The target is a bacterial RidA family protein: MVTIIRHEVNESLAISGVVETRGLVFVSYCLGNIGKPIEEQINGAFDNLSERLNAIGLTLESVVKIDALFRDVWHIPIMEKIMRQRFNGNYPARKSIQTEFAHDGGAAGMLFQLDAIACR

The starting nanobody, numbered sequentially along its chain, is: EVQLVESGGRLVRTGGSLRLSCAASGFTFSIRLMGWFRQAPGKEREVVAAIIVRRGDTTHASFVKGRFTISRDNAKNTVYLQMNSLKPEDTAVYYCAAGYFDFLGRPGFYNYWGQGTQVTVSS

Structure prediction before any mutation:
Amino acid sequence: MVTIIRHEVNESLAISGVVETRGLVFVSYCLGNIGKPIEEQINGAFDNLSERLNAIGLTLESVVKIDALFRDVWHIPIMEKIMRQRFNGNYPARKSIQTEFAHDGGAAGMLFQLDAIACR
Amino acid sequence: EVQLVESGGRLVRTGGSLRLSCAASGFTFSIRLMGWFRQAPGKEREVVAAIIVRRGDTTHASFVKGRFTISRDNAKNTVYLQMNSLKPEDTAVYYCAAGYFDFLGRPGFYNYWGQGTQVTVSS
């Protein structure tokens, strides 16, 4: 018995912000504080993720995978410092990459974006 | 279901002021973005102002900066657009919109739209 539950559906972008199936939760487009310094954007993205997980009874400890997207990979150590503070040793699997951001994100001042998979 | 209902649009003279309201119902705490857009006849819908609901961060289009202010009443689940120093080029249908993303600038990031309220600025 498994259904697919889709939250935060956006027809214009053809995306579900959150998808849950078989105890896995896929969270897309974790962003925050766009236009501000990198540390604030990283904190904003993790706050965004945490709040969306809390809405469905989960916490950051439930996160098993993240994809971290950077304008500048020299910022990765800043994220790692923040992750040590937030994950209490329960670190997810991770991919970190440098990229140009979709939807004109670079022009808007985006420096960081996060996707995640959590598990119940 | 999230529903957005705009009010407050009317005829006003150049230089006047107007406050638009957008009442949201069915709102889950997963809605993180609200904004005001406008569309004049024959033109594309354009962002006027937007707010990140939980943080209160705002942005305003350059053509209205200093004249229009977006704000939110957390207790009533309502957003406002205070419009001052109105000009005839501000004449348009004004739409309230809401979305799930913390990214302010484009109509595509907004999931829900109101029916619109007409603002007309006479010479």

All structures and binding effects described here are computed predictions, not laboratory measurements.

The first step is R32H+F101M. In CDR1, Arg32 forms a salt bridge with target Glu8 and lies against the like-charged target Arg52; in CDR3, Phe101 rests on target Ile15 and Tyr29. The variant is predicted to bind less avidly than its parent, the starting design. No reliable pose emerges to show whether the lost charge or the lost ring matters more.

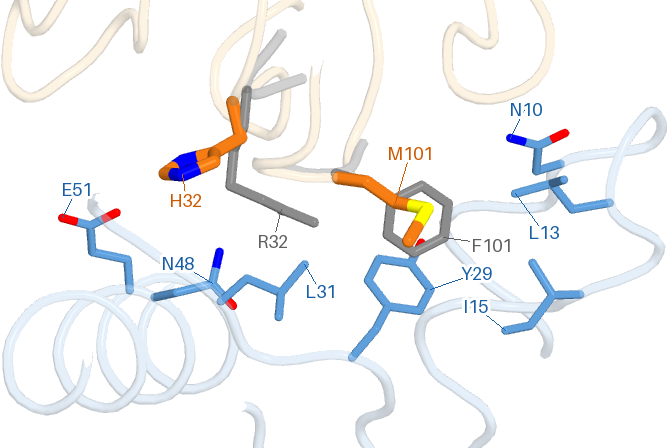
F101M and R32H near target Ile15, Tyr29 and Asn48, with old side chains gray, new ones orange and target residues blue. Dashes in these pictures mark polar contacts in a single prediction; some don't hold up in repeat predictions, and the text doesn't count them.

Next comes F29M+F101H+F103I+N111D. Besides Phe101, this changes CDR1 Phe29, which touches target Ala55; CDR3 Phe103, nestled among target Ile34, His103, Gly105, Ala108 and Met110; and CDR3 Asn111, hydrogen-bonded to the target's Val9 backbone. As a result, much predicted affinity is lost. The binding geometry is uncertain, but removing both CDR3 phenyl rings plausibly sacrifices hydrophobic packing.

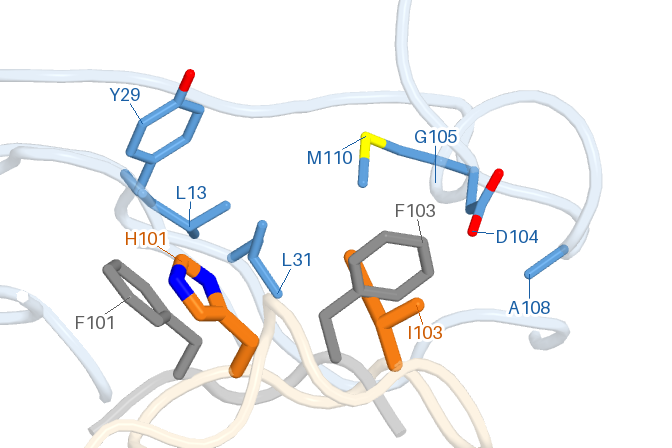
F103I and F101H with target Tyr29, Leu31, Ala108 and Met110.

F29S+D102P alters Phe29, beside target Ala55, and CDR3 Asp102, which touches target Leu31 and hydrogen-bonds to target Asn48. This binder is expected to engage the target less tightly than the parent does. It has no dependable pose. Proline may constrain the loop unfavorably, though the smaller residue at 29 could also be responsible.

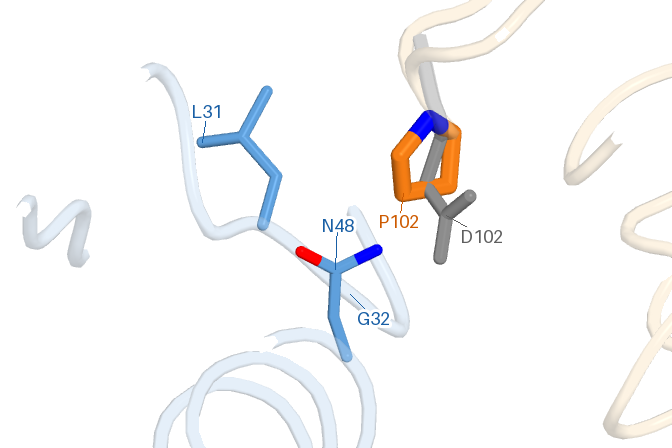
D102P beside target Leu31, Gly32 and Asn48.

D57N+G105Y+G108R+F109W is again made on the starting design. CDR2 Asp57 pairs with target Lys36. In CDR3, binder Gly105 has no steady partner, the Gly108 backbone hydrogen-bonds to target Asn10, and Phe109 lies on target Leu13 and His103. Predicted affinity is improved, and this variant becomes the parent.

Asn57 trades the salt bridge for a hydrogen bond to target Asn33, and Tyr105 reaches target Ala108. Arg108 keeps the backbone bond, adds one to the target's Ser12 backbone and touches target Leu13, while Trp109 extends to target Tyr29. Larger side chains probably cover more surface, but no single replacement can take the credit.

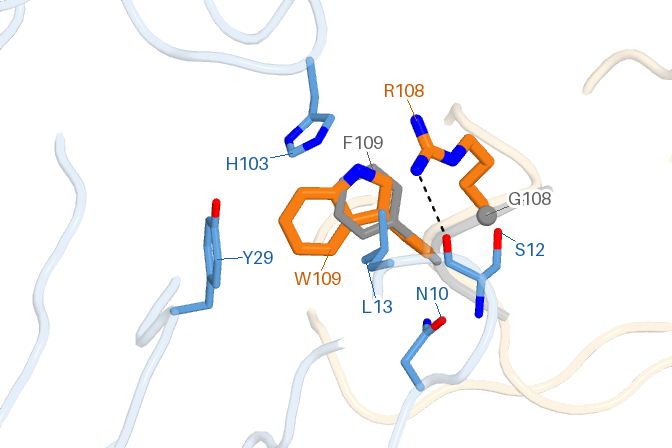
F109W and G108R with target Asn10, Ser12, Leu13, Tyr29 and His103.

R55S+F103W+Y105Q+R108Y replaces CDR2 Arg55, salt-bridged to target Asp47 and Glu51, along with Phe103 and Tyr105 on target Ala108, and Arg108 by target Ser12. The variant is predicted to bind less avidly than the parent. Ser55 and Gln105 make no lasting contact, Trp103 retains only target Ala108, and Tyr108 meets target His103 but drops the Ser12 bond. Lost charge pairing and a poorly fitting indole are both plausible causes.

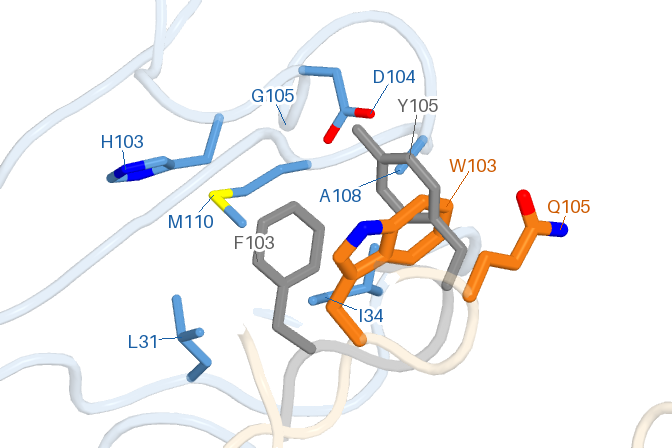
F103W and Y105Q near target Ile34, His103, Ala108 and Met110.

R32Q+D102Y changes Arg32, the partner of target Glu8, and Asp102, which leans on target Leu31. Affinity is expected to fall sharply as a result. The binder cannot be placed reliably; glutamine cannot form the salt bridge, and tyrosine may be too bulky at 102.

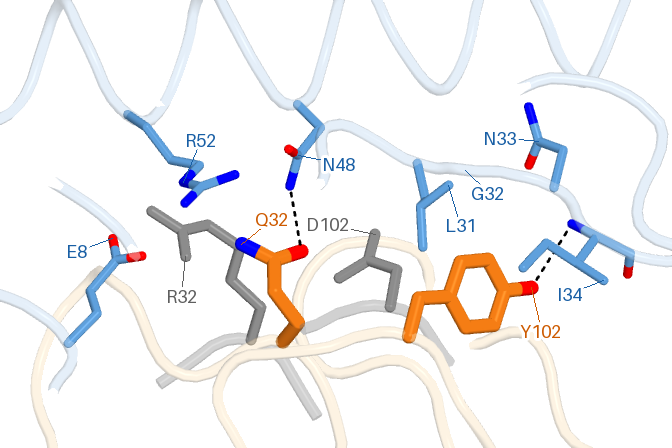
D102Y and R32Q with target Glu8, Leu31, Asn48 and Arg52.

W109K alone replaces the ring lying against target Leu13, Tyr29 and His103. The binder bearing it is modelled to engage the target far less tightly than the parent does. Although no clear pose results, the loss traces to this position, suggesting that the patch needs a broad aromatic face that a flexible, charged lysine cannot supply.

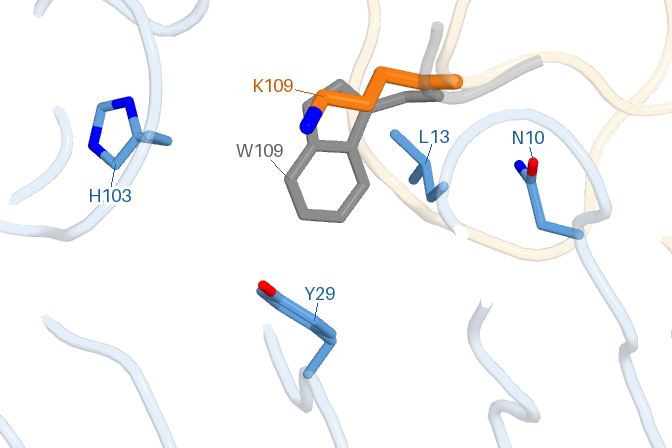
W109K among target Asn10, Leu13, Tyr29 and His103.

Y100H+W109N changes the same tryptophan together with CDR3 Tyr100, which rests against target Glu8. Predicted affinity is severely compromised, and the new contacts are unresolved. Losing the indole could be enough to explain this, so the effect of His100 remains unknown.

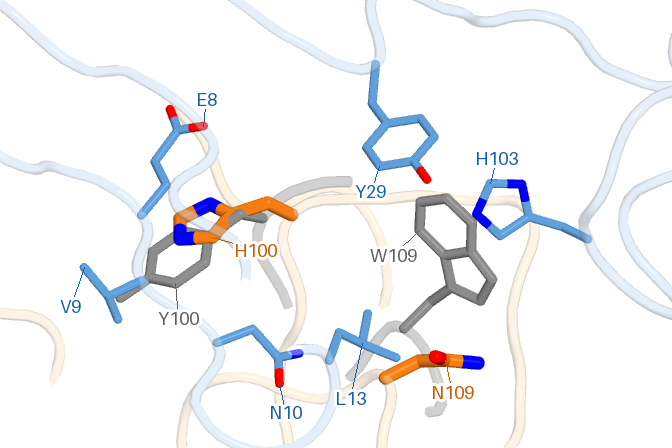
W109N and Y100H near target Glu8, Leu13, Tyr29 and His103.

In R32Y+R54G+Y100W+Y105N, the outgoing residues are Arg32 and Tyr100 at target Glu8, CDR2 Arg54, paired with target Glu51, and Tyr105 on target Ala108. The variant is expected to bind far less avidly than the parent. No trustworthy pose is found, but stripping arginines from acidic partners is a likely contributor.

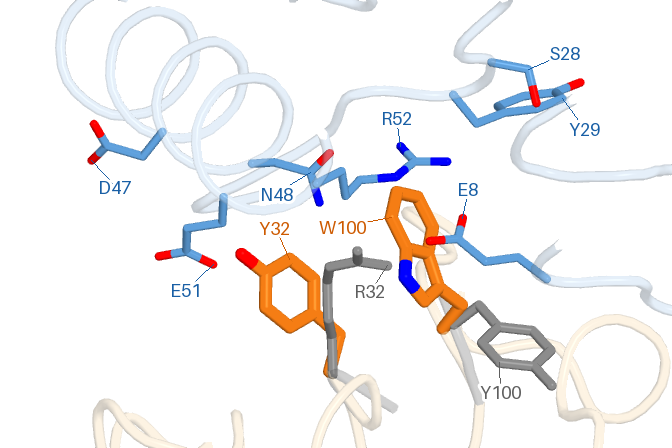
Y100W and R32Y laid onto the parent's pose, near target Glu8, Glu51 and Arg52.

The next step is D102L+L104E, within CDR3. Asp102 touches target Leu31, while Leu104 has no steady contact. This binder is predicted to engage the target more tightly than the parent does, and both replacements carry forward.

Leu102 sits against target Asn48, and Glu104 only grazes target Ile34. Neighboring Tyr105 now lies on that isoleucine and hydrogen-bonds to its backbone, although Asn57 loses its bond to target Asn33 and Arg55 its packing against target Asp47. The loop may settle better, with leucine cheaper to bury than aspartate, but the two replacements are not tested separately.

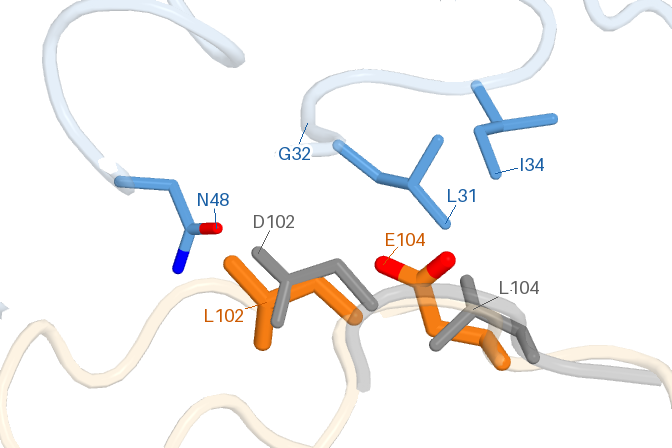
D102L and L104E beside target Leu31, Gly32, Ile34 and Asn48.

R32E reverses the charge next to target Glu8 and Arg52. As a result, a large amount of predicted affinity is lost, with no settled pose. Glutamate might seem a good partner for that arginine, yet the outcome suggests that pairing with Glu8 matters more than relieving repulsion from Arg52.

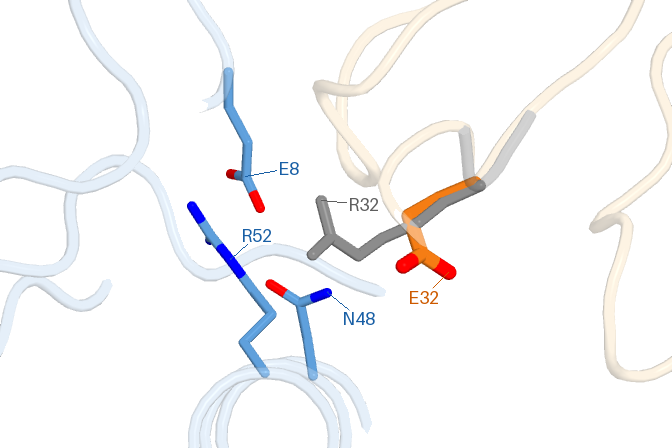
R32E laid onto the parent's pose, with target Glu8, Asn48 and Arg52.

R106F replaces a CDR3 arginine that hydrogen-bonds to the backbone of target Asp104. Computed affinity is improved, making this the new parent. Phe106 lies against target Asp104 and Ala108. Elsewhere, binder Ser30 gains a hydrogen bond to target Glu8 and Phe103 reaches target Asp104, while Arg108 loses its bonding to target Ser12. This site appears to reward ring packing more than a flexible polar contact.

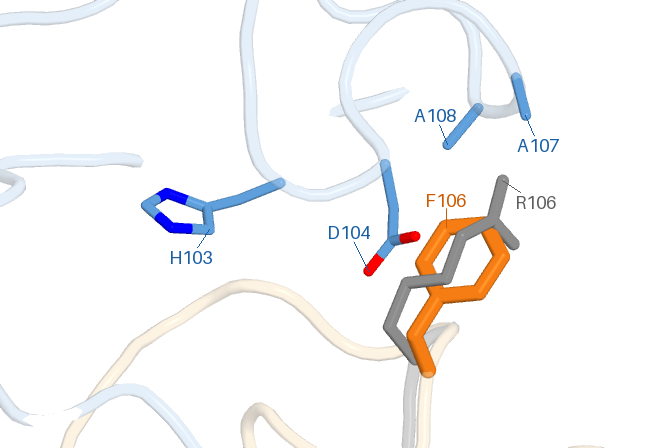
R106F with target His103, Asp104, Ala107 and Ala108.

Y100E+W109M replaces Tyr100, on target Glu8, and Trp109, which now supplements its packing with hydrogen bonds to target Asp104 and the target's His103 backbone. The variant is predicted to bind far less avidly than the parent. Its placement is uncertain, but Glu100 may repel target Glu8, and methionine, though hydrophobic, offers neither a ring nor a side-chain hydrogen-bond donor.

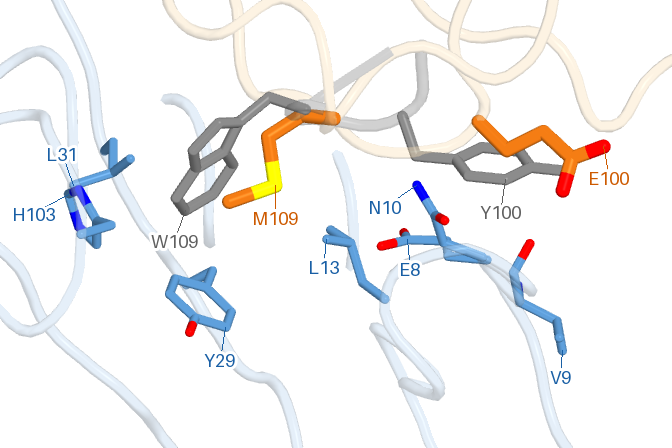
W109M and Y100E near target Glu8, Leu13, Tyr29 and His103.

R32F+F103W+R108Y+N111D alters Arg32 at target Glu8, Phe103 by target Leu31, Ile34 and Met110, Arg108, now salt-bridged to target Asp104, and Asn111 at target Val9 and Asn10. Modelled affinity drops steeply as a result. No pose is convincing; losing Arg32 may account for much of the drop, which leaves the other replacements hard to judge.

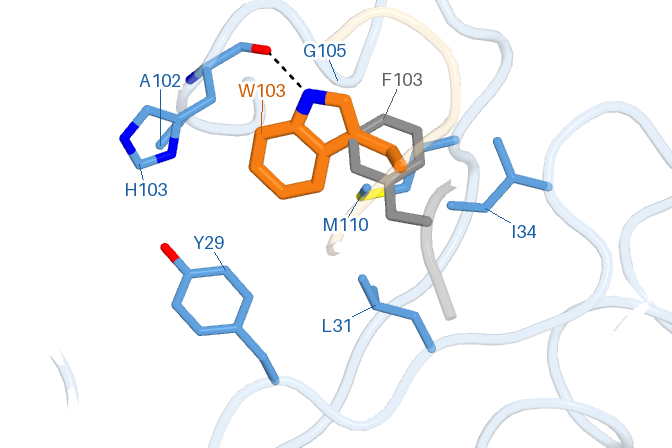
F103W among target Tyr29, Leu31, Ile34, His103 and Met110.

F103S+Y105F+F106M+R108G changes the three rings around target Ala108 and the arginine spanning target Asn10, Leu13, His103 and Asp104. This binder is expected to engage the target far less tightly than the parent does. Ser103 and Gly108 only brush the surface. Phe105 keeps its packing without the bond to target Ile34, Met106 touches target Ala108 and Met110, and Trp109 loses its hydrogen bonds. The space vacated at 103 and 108 probably contributes to the loss.

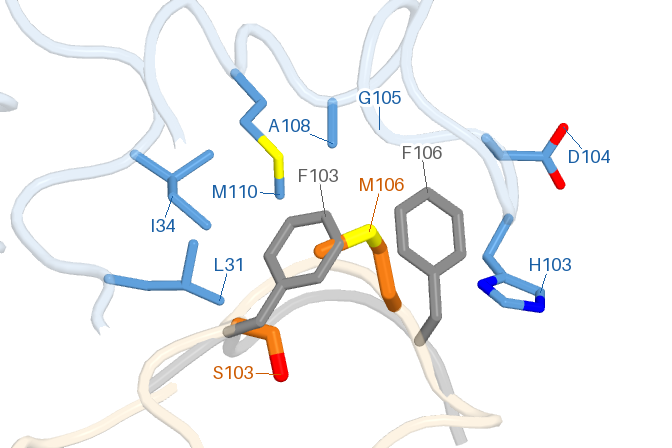
F103S and F106M with target Leu31, Ile34, Asp104, Ala108 and Met110.

The best design overall carries D57N+D102L+L104E+G105Y+R106F+G108R+F109W. It is predicted to bind far better than the start, with moderate confidence in the modelled interface.

Its sequence is: EVQLVESGGRLVRTGGSLRLSCAASGFTFSIRLMGWFRQAPGKEREVVAAIIVRRGNTTHASFVKGRFTISRDNAKNTVYLQMNSLKPEDTAVYYCAAGYFLFEYFPRWYNYWGQGTQVTVSS

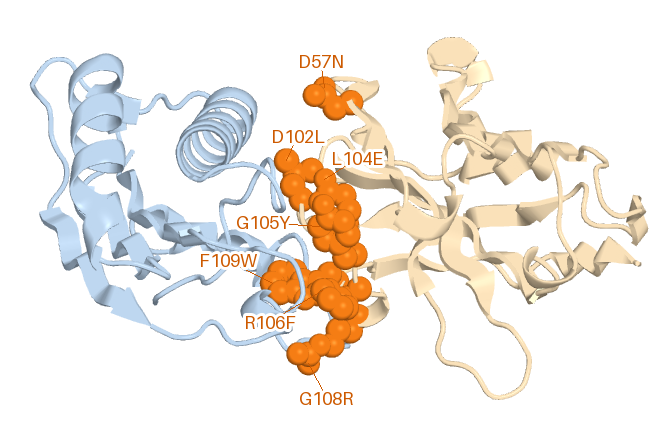
The whole final complex, with the target pale blue, the binder pale orange and side chains that differ from the start as orange spheres.

Against this target, the predictions favor an aromatic-rich CDR3 supported by Arg32, which pairs with target Glu8. Single replacements give the clearest support to that arginine, to Trp109 on target Leu13, Tyr29 and His103, and to Phe106 on target Asp104 and Ala108.

Combined replacements and modelled contacts also favor Phe101 on target Ile15 and Tyr29, Phe103 among target Leu31, Ile34 and Met110, and Tyr105 at target Ile34, with Leu102 and Glu104 taken as a pair. Around them, Arg108 and Arg55 meet the target's acidic Asp104 and Glu51 respectively, while Tyr100 and Asn111 follow its Glu8 to Asn10 stretch.

The predictions argue against giving up Arg32, especially for an acid, and against a nonaromatic residue at binder position 109. More tentatively, they discourage shrinking or enlarging Phe103, replacing Phe101 or Tyr100, and putting proline or tyrosine at binder position 102.